# Fitting an antibody Fv to a DksA C4-type domain protein

A site built largely from loops poses a mixed chemical problem. Oily side chains lie beside charged ones and exposed backbone, so a binder has to cover the greasy parts without stranding polar groups that water would otherwise satisfy. The target here, a DksA C4-type domain-containing protein from Gammaproteobacteria, offered such a surface.

Target sequence: MPRDITHKKSHHNAQGPRAMTDDELISEFTRLAERDGKTVLEVGVVTWGGAHSHSPELSWKAFRQWSRPPTNERLAAAQMKALETSRFFRVCRHCKERVNAGHMLDQEICQSCAEKELGVTF

Starting Fv: VH: EVQLVESGGGLVQPGGSLRLSCAASGFTYSRYFIHWVRQAPGKGLEWVARILLSSTYTRYADSVKGRFTISADTSKNTAYLQMNSLRAEDTAVYYCAKRTIGWWGWYLDVWGQGTLVTVSS VL: DIQMTQSPSSLSASVGDRVTITCRASQDLNDDGLNALAWYQQKPGKAPKLLIYWADYLQSGVPSRFSGSGSGTDFTLTISSLQPEDFATYYCQQYLSLTLTFGQGTKVEIK

A model of the two together, with the target as the first chain:
Amino acid sequence: MPRDITHKKSHHNAQGPRAMTDDELISEFTRLAERDGKTVLEVGVVTWGGAHSHSPELSWKAFRQWSRPPTNERLAAAQMKALETSRFFRVCRHCKERVNAGHMLDQEICQSCAEKELGVTF
Amino acid sequence: EVQLVESGGGLVQPGGSLRLSCAASGFTYSRYFIHWVRQAPGKGLEWVARILLSSTYTRYADSVKGRFTISADTSKNTAYLQMNSLRAEDTAVYYCAKRTIGWWGWYLDVWGQGTLVTVSS
Amino acid sequence: DIQMTQSPSSLSASVGDRVTITCRASQDLNDDGLNALAWYQQKPGKAPKLLIYWADYLQSGVPSRFSGSGSGTDFTLTISSLQPEDFATYYCQQYLSLTLTFGQGTKVEIK
Repeated sequence: MPRDITHKKSHHNAQGPRAMTDDELISEFTRLAERDGKTVLEVGVVTWGGAHSHSPELSWKAFRQWSRPPTNERLAAAQMKALETSRFFRVCRHCKERVNAGHMLDQEICQSCAEKELGVTF
Repeated sequence: EVQLVESGGGLVQPGGSLRLSCAASGFTYSRYFIHWVRQAPGKGLEWVARILLSSTYTRYADSVKGRFTISADTSKNTAYLQMNSLRAEDTAVYYCAKRTIGWWGWYLDVWGQGTLVTVSS
Repeated sequence: DIQMTQSPSSLSASVGDRVTITCRASQDLNDDGLNALAWYQQKPGKAPKLLIYWADYLQSGVPSRFSGSGSGTDFTLTISSLQPEDFATYYCQQYLSLTLTFGQGTKVEIK
């Protein structure tokens, strides 16, 4: 019987959901940018875009900014706070995994669980 | 632009059946829930059911469970509400409305014009 | 189900008045800092129109005289300067649960 429980797969930017560690979520869905002389932590939110979109898109939202580059400790705290911010990430009540908010099906279940449990295809 | 058009309303006797349609236009491959919401004459709004348009993922209000069935035909981009064992209290204008998938909540941003169902002997 | 109670059931006001409509939920609607409540406007013979979502976010295209406030169980829709086109019935709606419920409505009549 094949097992894939411990397998670490490549990240999916805006593609379909899979279980990701917090570090993988930070790597895929947060970034630092320079805006108007400030360092900005941006969070990518998966959106289901225009009329012909077969795949989701990332919409980058400003979350925290600094007049000087943040220390590693401040950056890590801000990234963790982003993971805890429900408009960006949710914990699926079925599988208990944290996912991007746009990878949820609704308020409670992620798209991956919907595929497994309900036969939904995306 | 997403648009919704209901049809299939009419006069029916108690115990009868009727099928409503909600034709959607202005989107393809988008993942939307289609909701039915009804409004009895002179009364407020009551949520009835929803379906994820590309699937059989459904939910119903307790007042209609076992009597109403929501379904969809993705090739026609249309949701249906099959109403069986109709009662006088099911008399209402029936609206369809939509919400995209994701955690964004079940606030309903696009509504159709409504179709009247009258259940009387 | 989460019960939604609006007050008043109806009111009459003049153009330019500040109008306040309240909505009370039978349960706390807070979901991690966002309140799962929407407001709709319905004019006679027309479908409802979304005004406010997450309690205080204004829907695109809705005039800025409309605003929402409140948290937990108590919510308010405010029209800062009533206009003739605001004659309508207003509904609150919770979406904290997967079973949606609406308030009974508040009819606003313009003198």

All structures and outcomes were computed rather than measured, with each effect judged by comparing modelled interfaces. HC and LC mark the binder's heavy and light chains, each numbered sequentially. Every candidate was made from, and compared with, the best design up to that point, called the parent sequence.

## Candidate 1: HC F33S/Y57Q and LC L98T

HC F33 and HC Y57 both lay against target L105, and the tyrosine also touched target L118 and hydrogen-bonded to target D106. LC L98 rested on target E108.

Together, the three polar swaps were expected to hurt, and no reliable binding mode emerged. Removing two rings probably left target L105 poorly covered, though no single swap could be blamed.

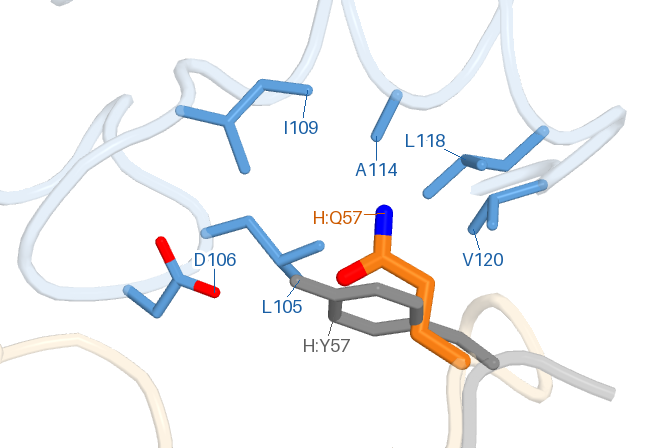
HC Y57Q overlaid on the parent pose (old side chain gray, new orange), with target L105, D106 and L118 among the residues in blue. Throughout, dashed lines are the polar contacts of just the one model drawn; the text counts only contacts that most of the models share.

## Candidate 2: HC Y57K/W104L and LC S97D

HC Y57 spanned target L105, D106 and L118, whereas HC W104 only grazed target V45 and LC S97 brushed target Q107.

By the model, this candidate was less likely to bind. Its placement was uncertain, but the tyrosine had the most contacts to lose, making its swap the leading suspect.

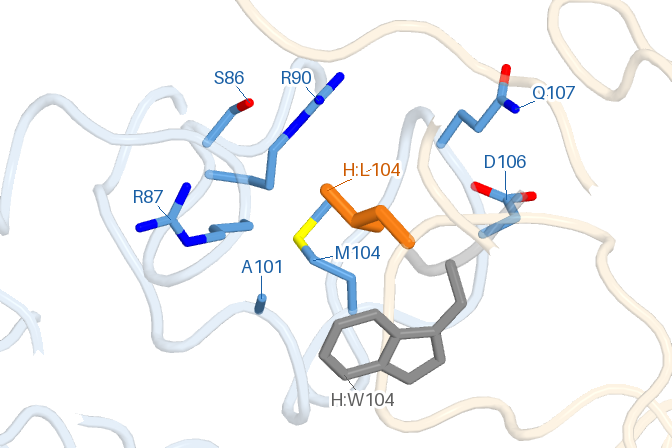
HC W104L near target R87, R90 and A101.

## Candidate 3: HC G102F and LC D31L

HC G102 paired its backbone with those of target M104 and L105, while LC D31 formed a salt bridge with target R90.

The pair was predicted to hurt, and the complex could not be placed confidently. Leucine cannot make a salt bridge, and a ring in place of glycine may have crowded the paired backbones.

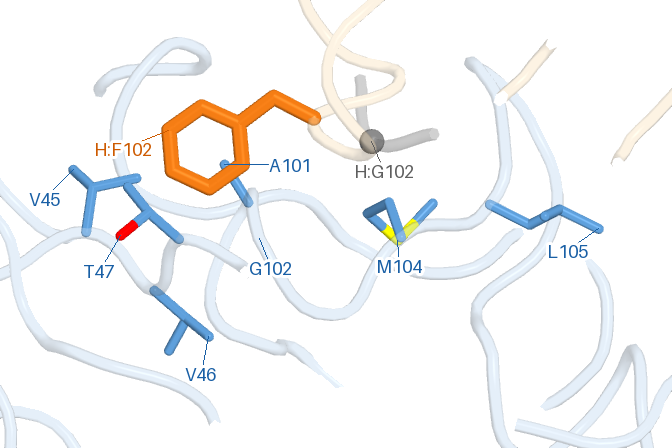
HC G102F with target V45, T47, M104 and L105.

## Candidate 4: HC F33T/G102K

Both old residues met target L105, HC F33 through its ring and HC G102 through backbone hydrogen bonding that extended to target M104.

Binding became less likely in the model, with no trustworthy pose. A smaller cover and a new charge plausibly both suited this oily patch poorly.

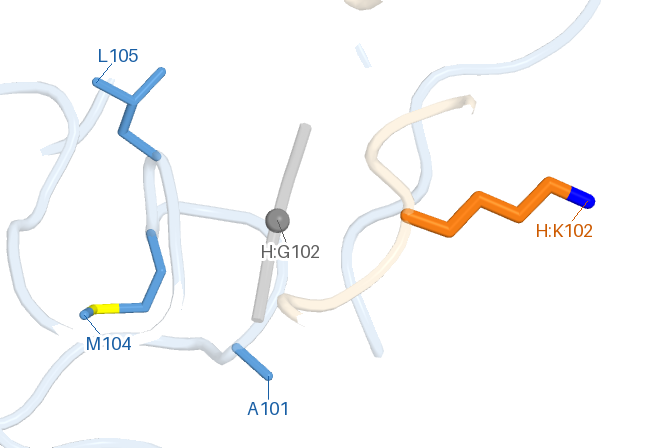
HC G102K overlaid on the parent pose, beside target A101, M104 and L105.

## Candidate 5: HC W103F

HC W103 leaned on target R87 and A101 and shared a backbone hydrogen bond with the alanine.

This lone swap was expected to help and was carried forward. Phenylalanine kept those contacts and added target R90, while LC L98 gained contact with target D106. The smaller ring may have settled more easily against the two arginines.

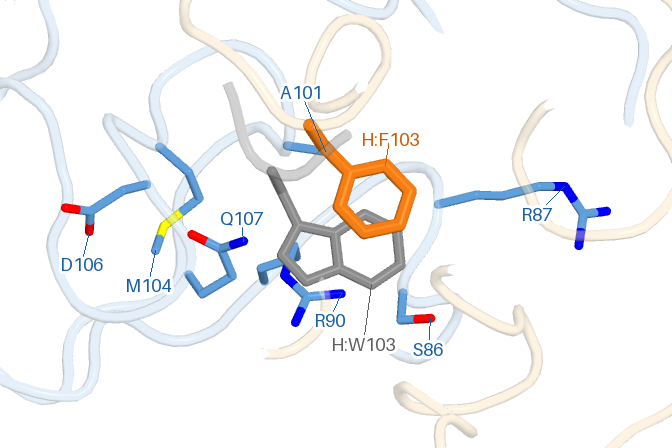
HC W103F among target R87, R90 and A101.

## Candidate 6: HC R31S/Y57I/G102M

HC R31 touched target W48 and hydrogen-bonded to the backbone of target S53. HC Y57 covered target L105, D106 and L118, and HC G102 paired with the backbone of target M104.

The model made this candidate far less likely to bind and found no dependable pose. Losing the tyrosine while adding bulk at the glycine offered a plausible explanation.

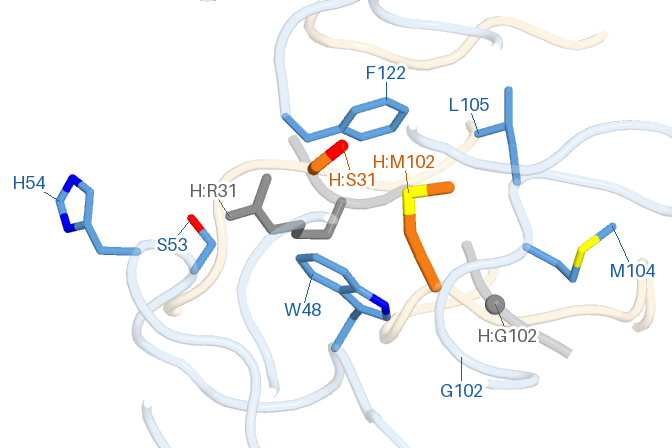
HC R31S/G102M overlaid on the parent pose, with target W48, S53, M104 and L105.

## Candidate 7: HC T100N

HC T100 had no consistent contact with the target.

Predicted binding was essentially unchanged, so the parent sequence stayed. Asparagine did hydrogen-bond to the backbone of target W48, but such a bond may merely repay the cost of displacing water.

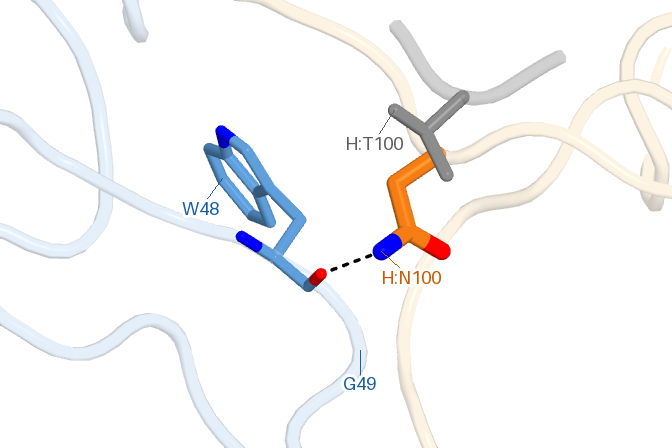
HC T100N beside target W48 and G49.

## Candidate 8: HC Y57M

HC Y57 pressed against target L105, D106 and L118 and hydrogen-bonded to the aspartate.

On its own, this swap was expected to hurt badly, and it left no convincing pose. Methionine is hydrophobic but flexible and lacks a hydroxyl, suggesting that this mixed patch needed a rigid ring, a hydrogen-bond donor or both.

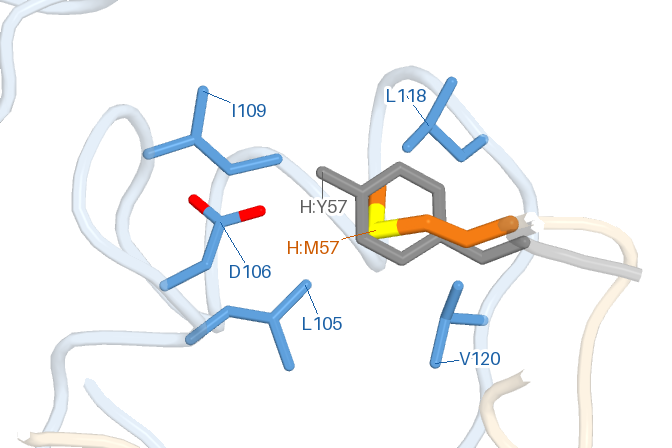
HC Y57M overlaid on the parent pose, with target L105, D106 and L118.

## Candidate 9: HC W106R and LC D31Q

HC W106 lay across target M104, D106 and Q107, and LC D31 paired with the charge of target R90.

Modelled binding became far less likely, and the arrangement was unresolved. Both swaps made the binder more positive near a target arginine, which may have compounded the loss of a broad ring.

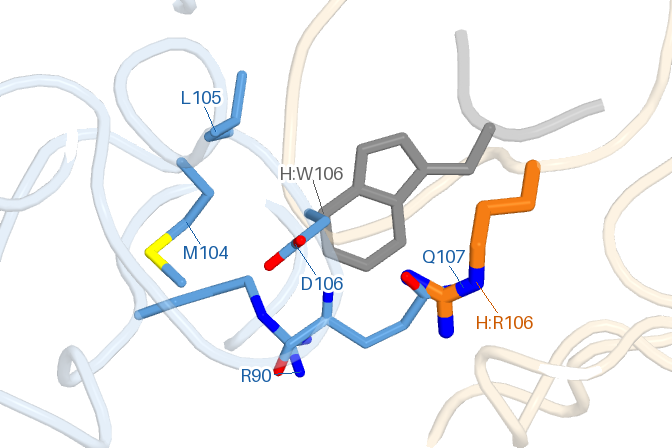
HC W106R overlaid on the parent pose, near target R90, M104, D106 and Q107.

## Candidate 10: HC L52K/R99L

HC L52 sat against target L105 and V120, while HC R99 hydrogen-bonded to the backbone of target L105.

These swaps were predicted to hurt severely, with no settled pose. Burying lysine among oily side chains was a likely cost, though the arginine swap may have contributed.

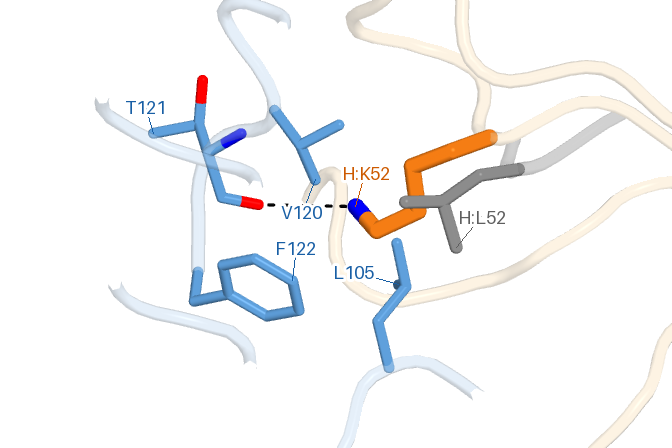
HC L52K with target L105, V120 and F122.

## Candidate 11: HC F27P/L52Y

HC F27 skimmed target A51, and HC L52 contacted target L105 and V120.

The candidate was about as likely to bind as the parent sequence, by the model, and was not kept. Proline met target H54, while tyrosine retained leucine's partners and added target F122. Contact with target R90 passed from HC F103 to HC W106. HC position 52 apparently had room for an uncharged ring.

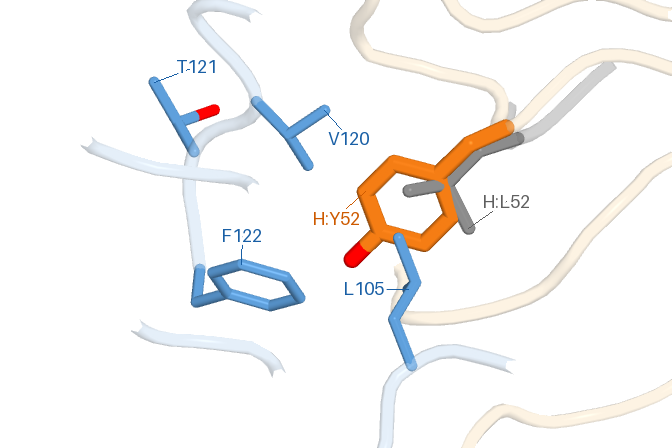
HC L52Y with target L105, V120 and F122.

## Candidate 12: HC R31S/T100N and LC N30D

HC R31 engaged target W48 and the backbone of target S53. Neither HC T100 nor LC N30 had a lasting target partner.

The trio was expected to help and entered the parent sequence. HC S31 touched target F122, while the other new residues made no stable contact. HC Y29 now reached target W48, and HC T28 bonded to the backbone of target S53. Removing the long arginine may have let this loop settle, but that swap was never tested alone.

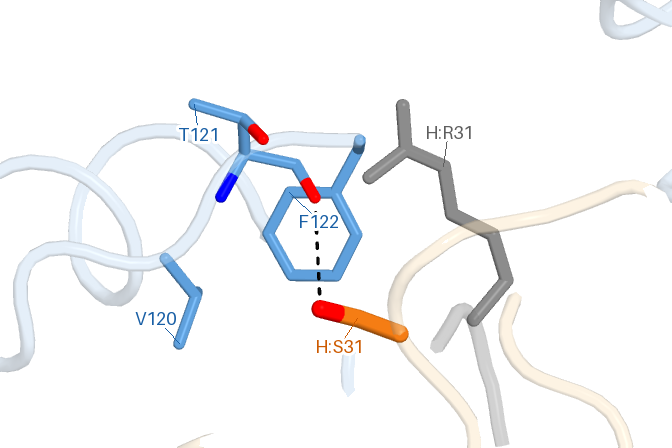
HC R31S, with the old binder overlaid on the new pose, near target V120, T121 and F122.

## Candidate 13: HC R59I and LC D31A

HC R59 had no regular target partner, whereas LC D31 held the salt bridge to target R90.

By the model, binding was far less likely, and no clear pose remained. The missing charge pair was the simplest explanation, consistent with the earlier leucine and glutamine swaps there.

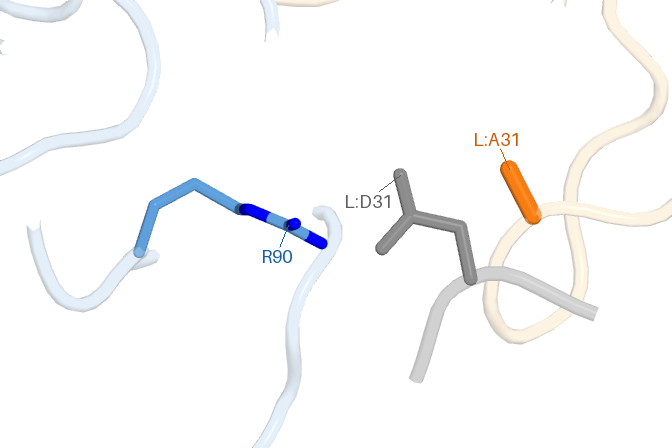
LC D31A with target R90.

## Candidate 14: HC R99S and LC Q59E

By now HC R99 only brushed target L105 and D106, and LC Q59 made no persistent contact.

This pair was expected to help greatly and was carried forward. Neither new residue held onto the target. Instead, HC R50 gained a salt bridge with target D106, HC N100 met target W48, and HC G102 regained its backbone bond to target L105. Contacts with target V45, V120 and T121 were lost. Trimming the arginine perhaps let its neighbours seat better, though the LC swap could also have mattered.

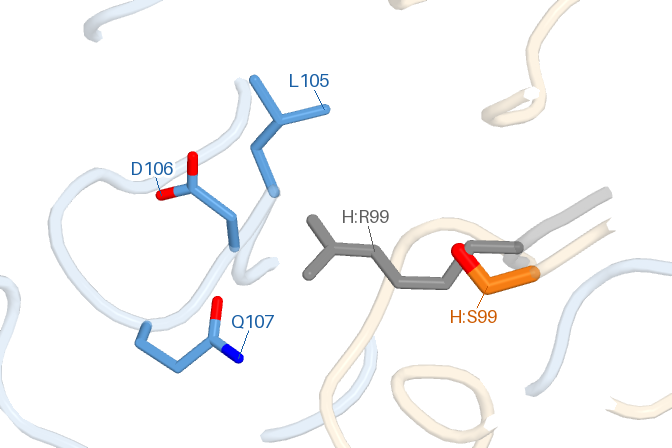
HC R99S near target L105, D106 and Q107.

## Candidate 15: HC S30N/L108F

Neither HC S30 nor HC L108 consistently touched the target.

The swaps were expected neither to help nor to hurt, and were dropped. The new residues also lacked stable contacts. Elsewhere, HC W106 gained packing against target L105 and LC D31 a hydrogen bond to target R90, while HC F103 lost target R87, possibly an even trade.

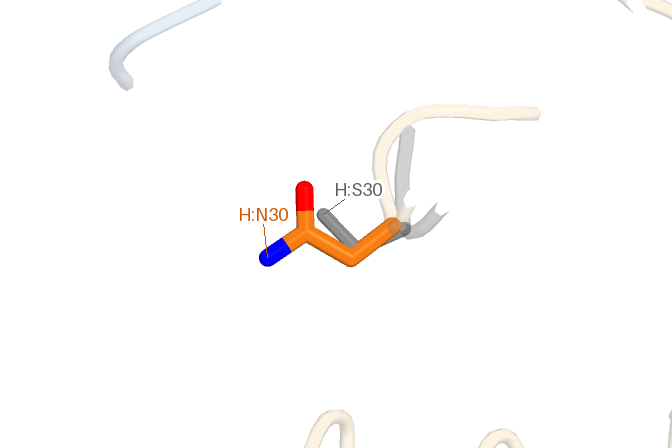
HC S30N, with no target residue near enough to draw.

## Candidate 16: HC S30N/L53M

Like HC S30, HC L53 lacked a firm target partner.

The modelled likelihood of binding hardly moved, and the parent sequence stood. No contacts changed, suggesting that these positions were peripheral.

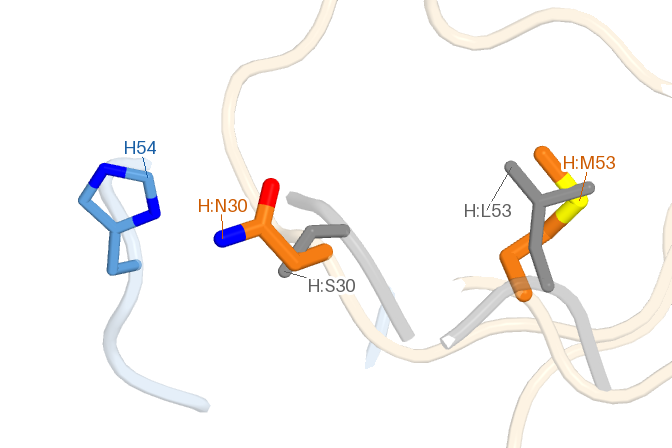
HC S30N/L53M with target H54.

## Candidate 17: HC G102W/F103I/W106T

HC G102 paired with the backbones of target M104 and L105. HC F103 touched target R87, R90 and A101, and HC W106 engaged target M104 through Q107.

The combination was predicted to hurt greatly, and the pose shifted. HC W102 met target W48 and G102, HC I103 took over contacts with target M104, D106 and Q107, and HC T106 held nothing. HC R59 gained a salt bridge to target E108, but HC S31 lost target F122 and HC N100 lost target W48. The new contacts apparently could not replace the original loop fit.

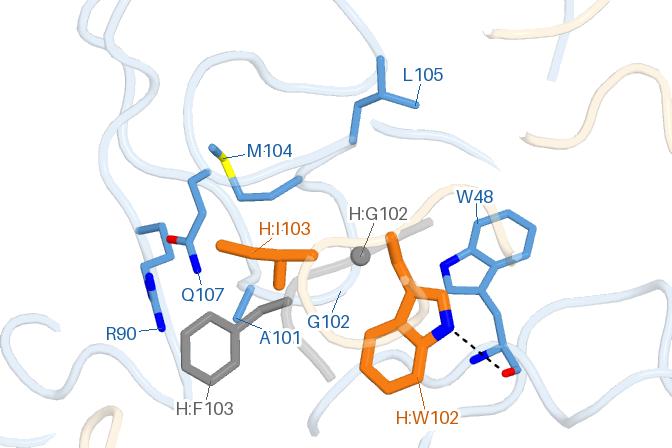
HC G102W/F103I with target W48, R90, M104 and Q107.

## The resulting design

The overall best was candidate 14, carrying HC R31S/R99S/T100N/W103F and LC N30D/Q59E. By the model, it was far more likely to bind than the starting Fv, and its interface was confidently predicted.

Final sequence: VH: EVQLVESGGGLVQPGGSLRLSCAASGFTYSSYFIHWVRQAPGKGLEWVARILLSSTYTRYADSVKGRFTISADTSKNTAYLQMNSLRAEDTAVYYCAKSNIGFWGWYLDVWGQGTLVTVSS VL: DIQMTQSPSSLSASVGDRVTITCRASQDLDDDGLNALAWYQQKPGKAPKLLIYWADYLESGVPSRFSGSGSGTDFTLTISSLQPEDFATYYCQQYLSLTLTFGQGTKVEIK

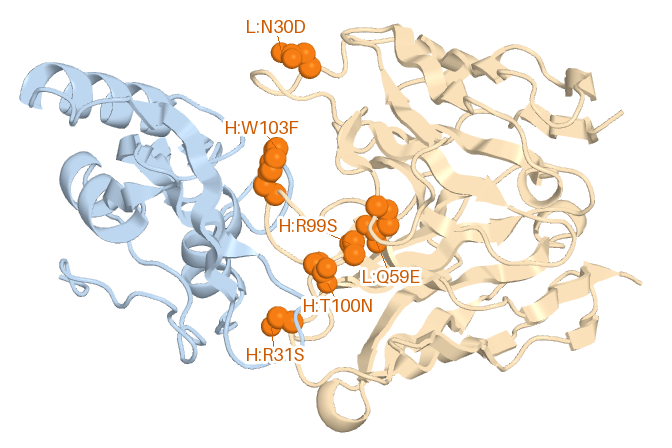
The whole complex, with the target pale blue, the binder pale orange and the changed side chains as orange spheres.

## What this target wanted from a binder

The predictions favored hydrophobic cover around target L105, supplied by HC F33, HC L52, HC Y57 and HC I101. Single swaps supported tyrosine at HC 57, where it also bonded to target D106, and phenylalanine over tryptophan at HC 103, beside target R87 and R90.

Combined swaps pointed less directly to glycine at HC 102 for backbone pairing, tryptophan at HC 106 across target M104 to Q107, and aspartate at LC 31 opposite target R90. Small serines in place of arginines at HC 31 and HC 99 accompanied predicted gains.

The model disfavored candidates that put positive charge against the oily patch, added bulk at the glycine, stripped the central aromatic rings or removed the acid facing target R90.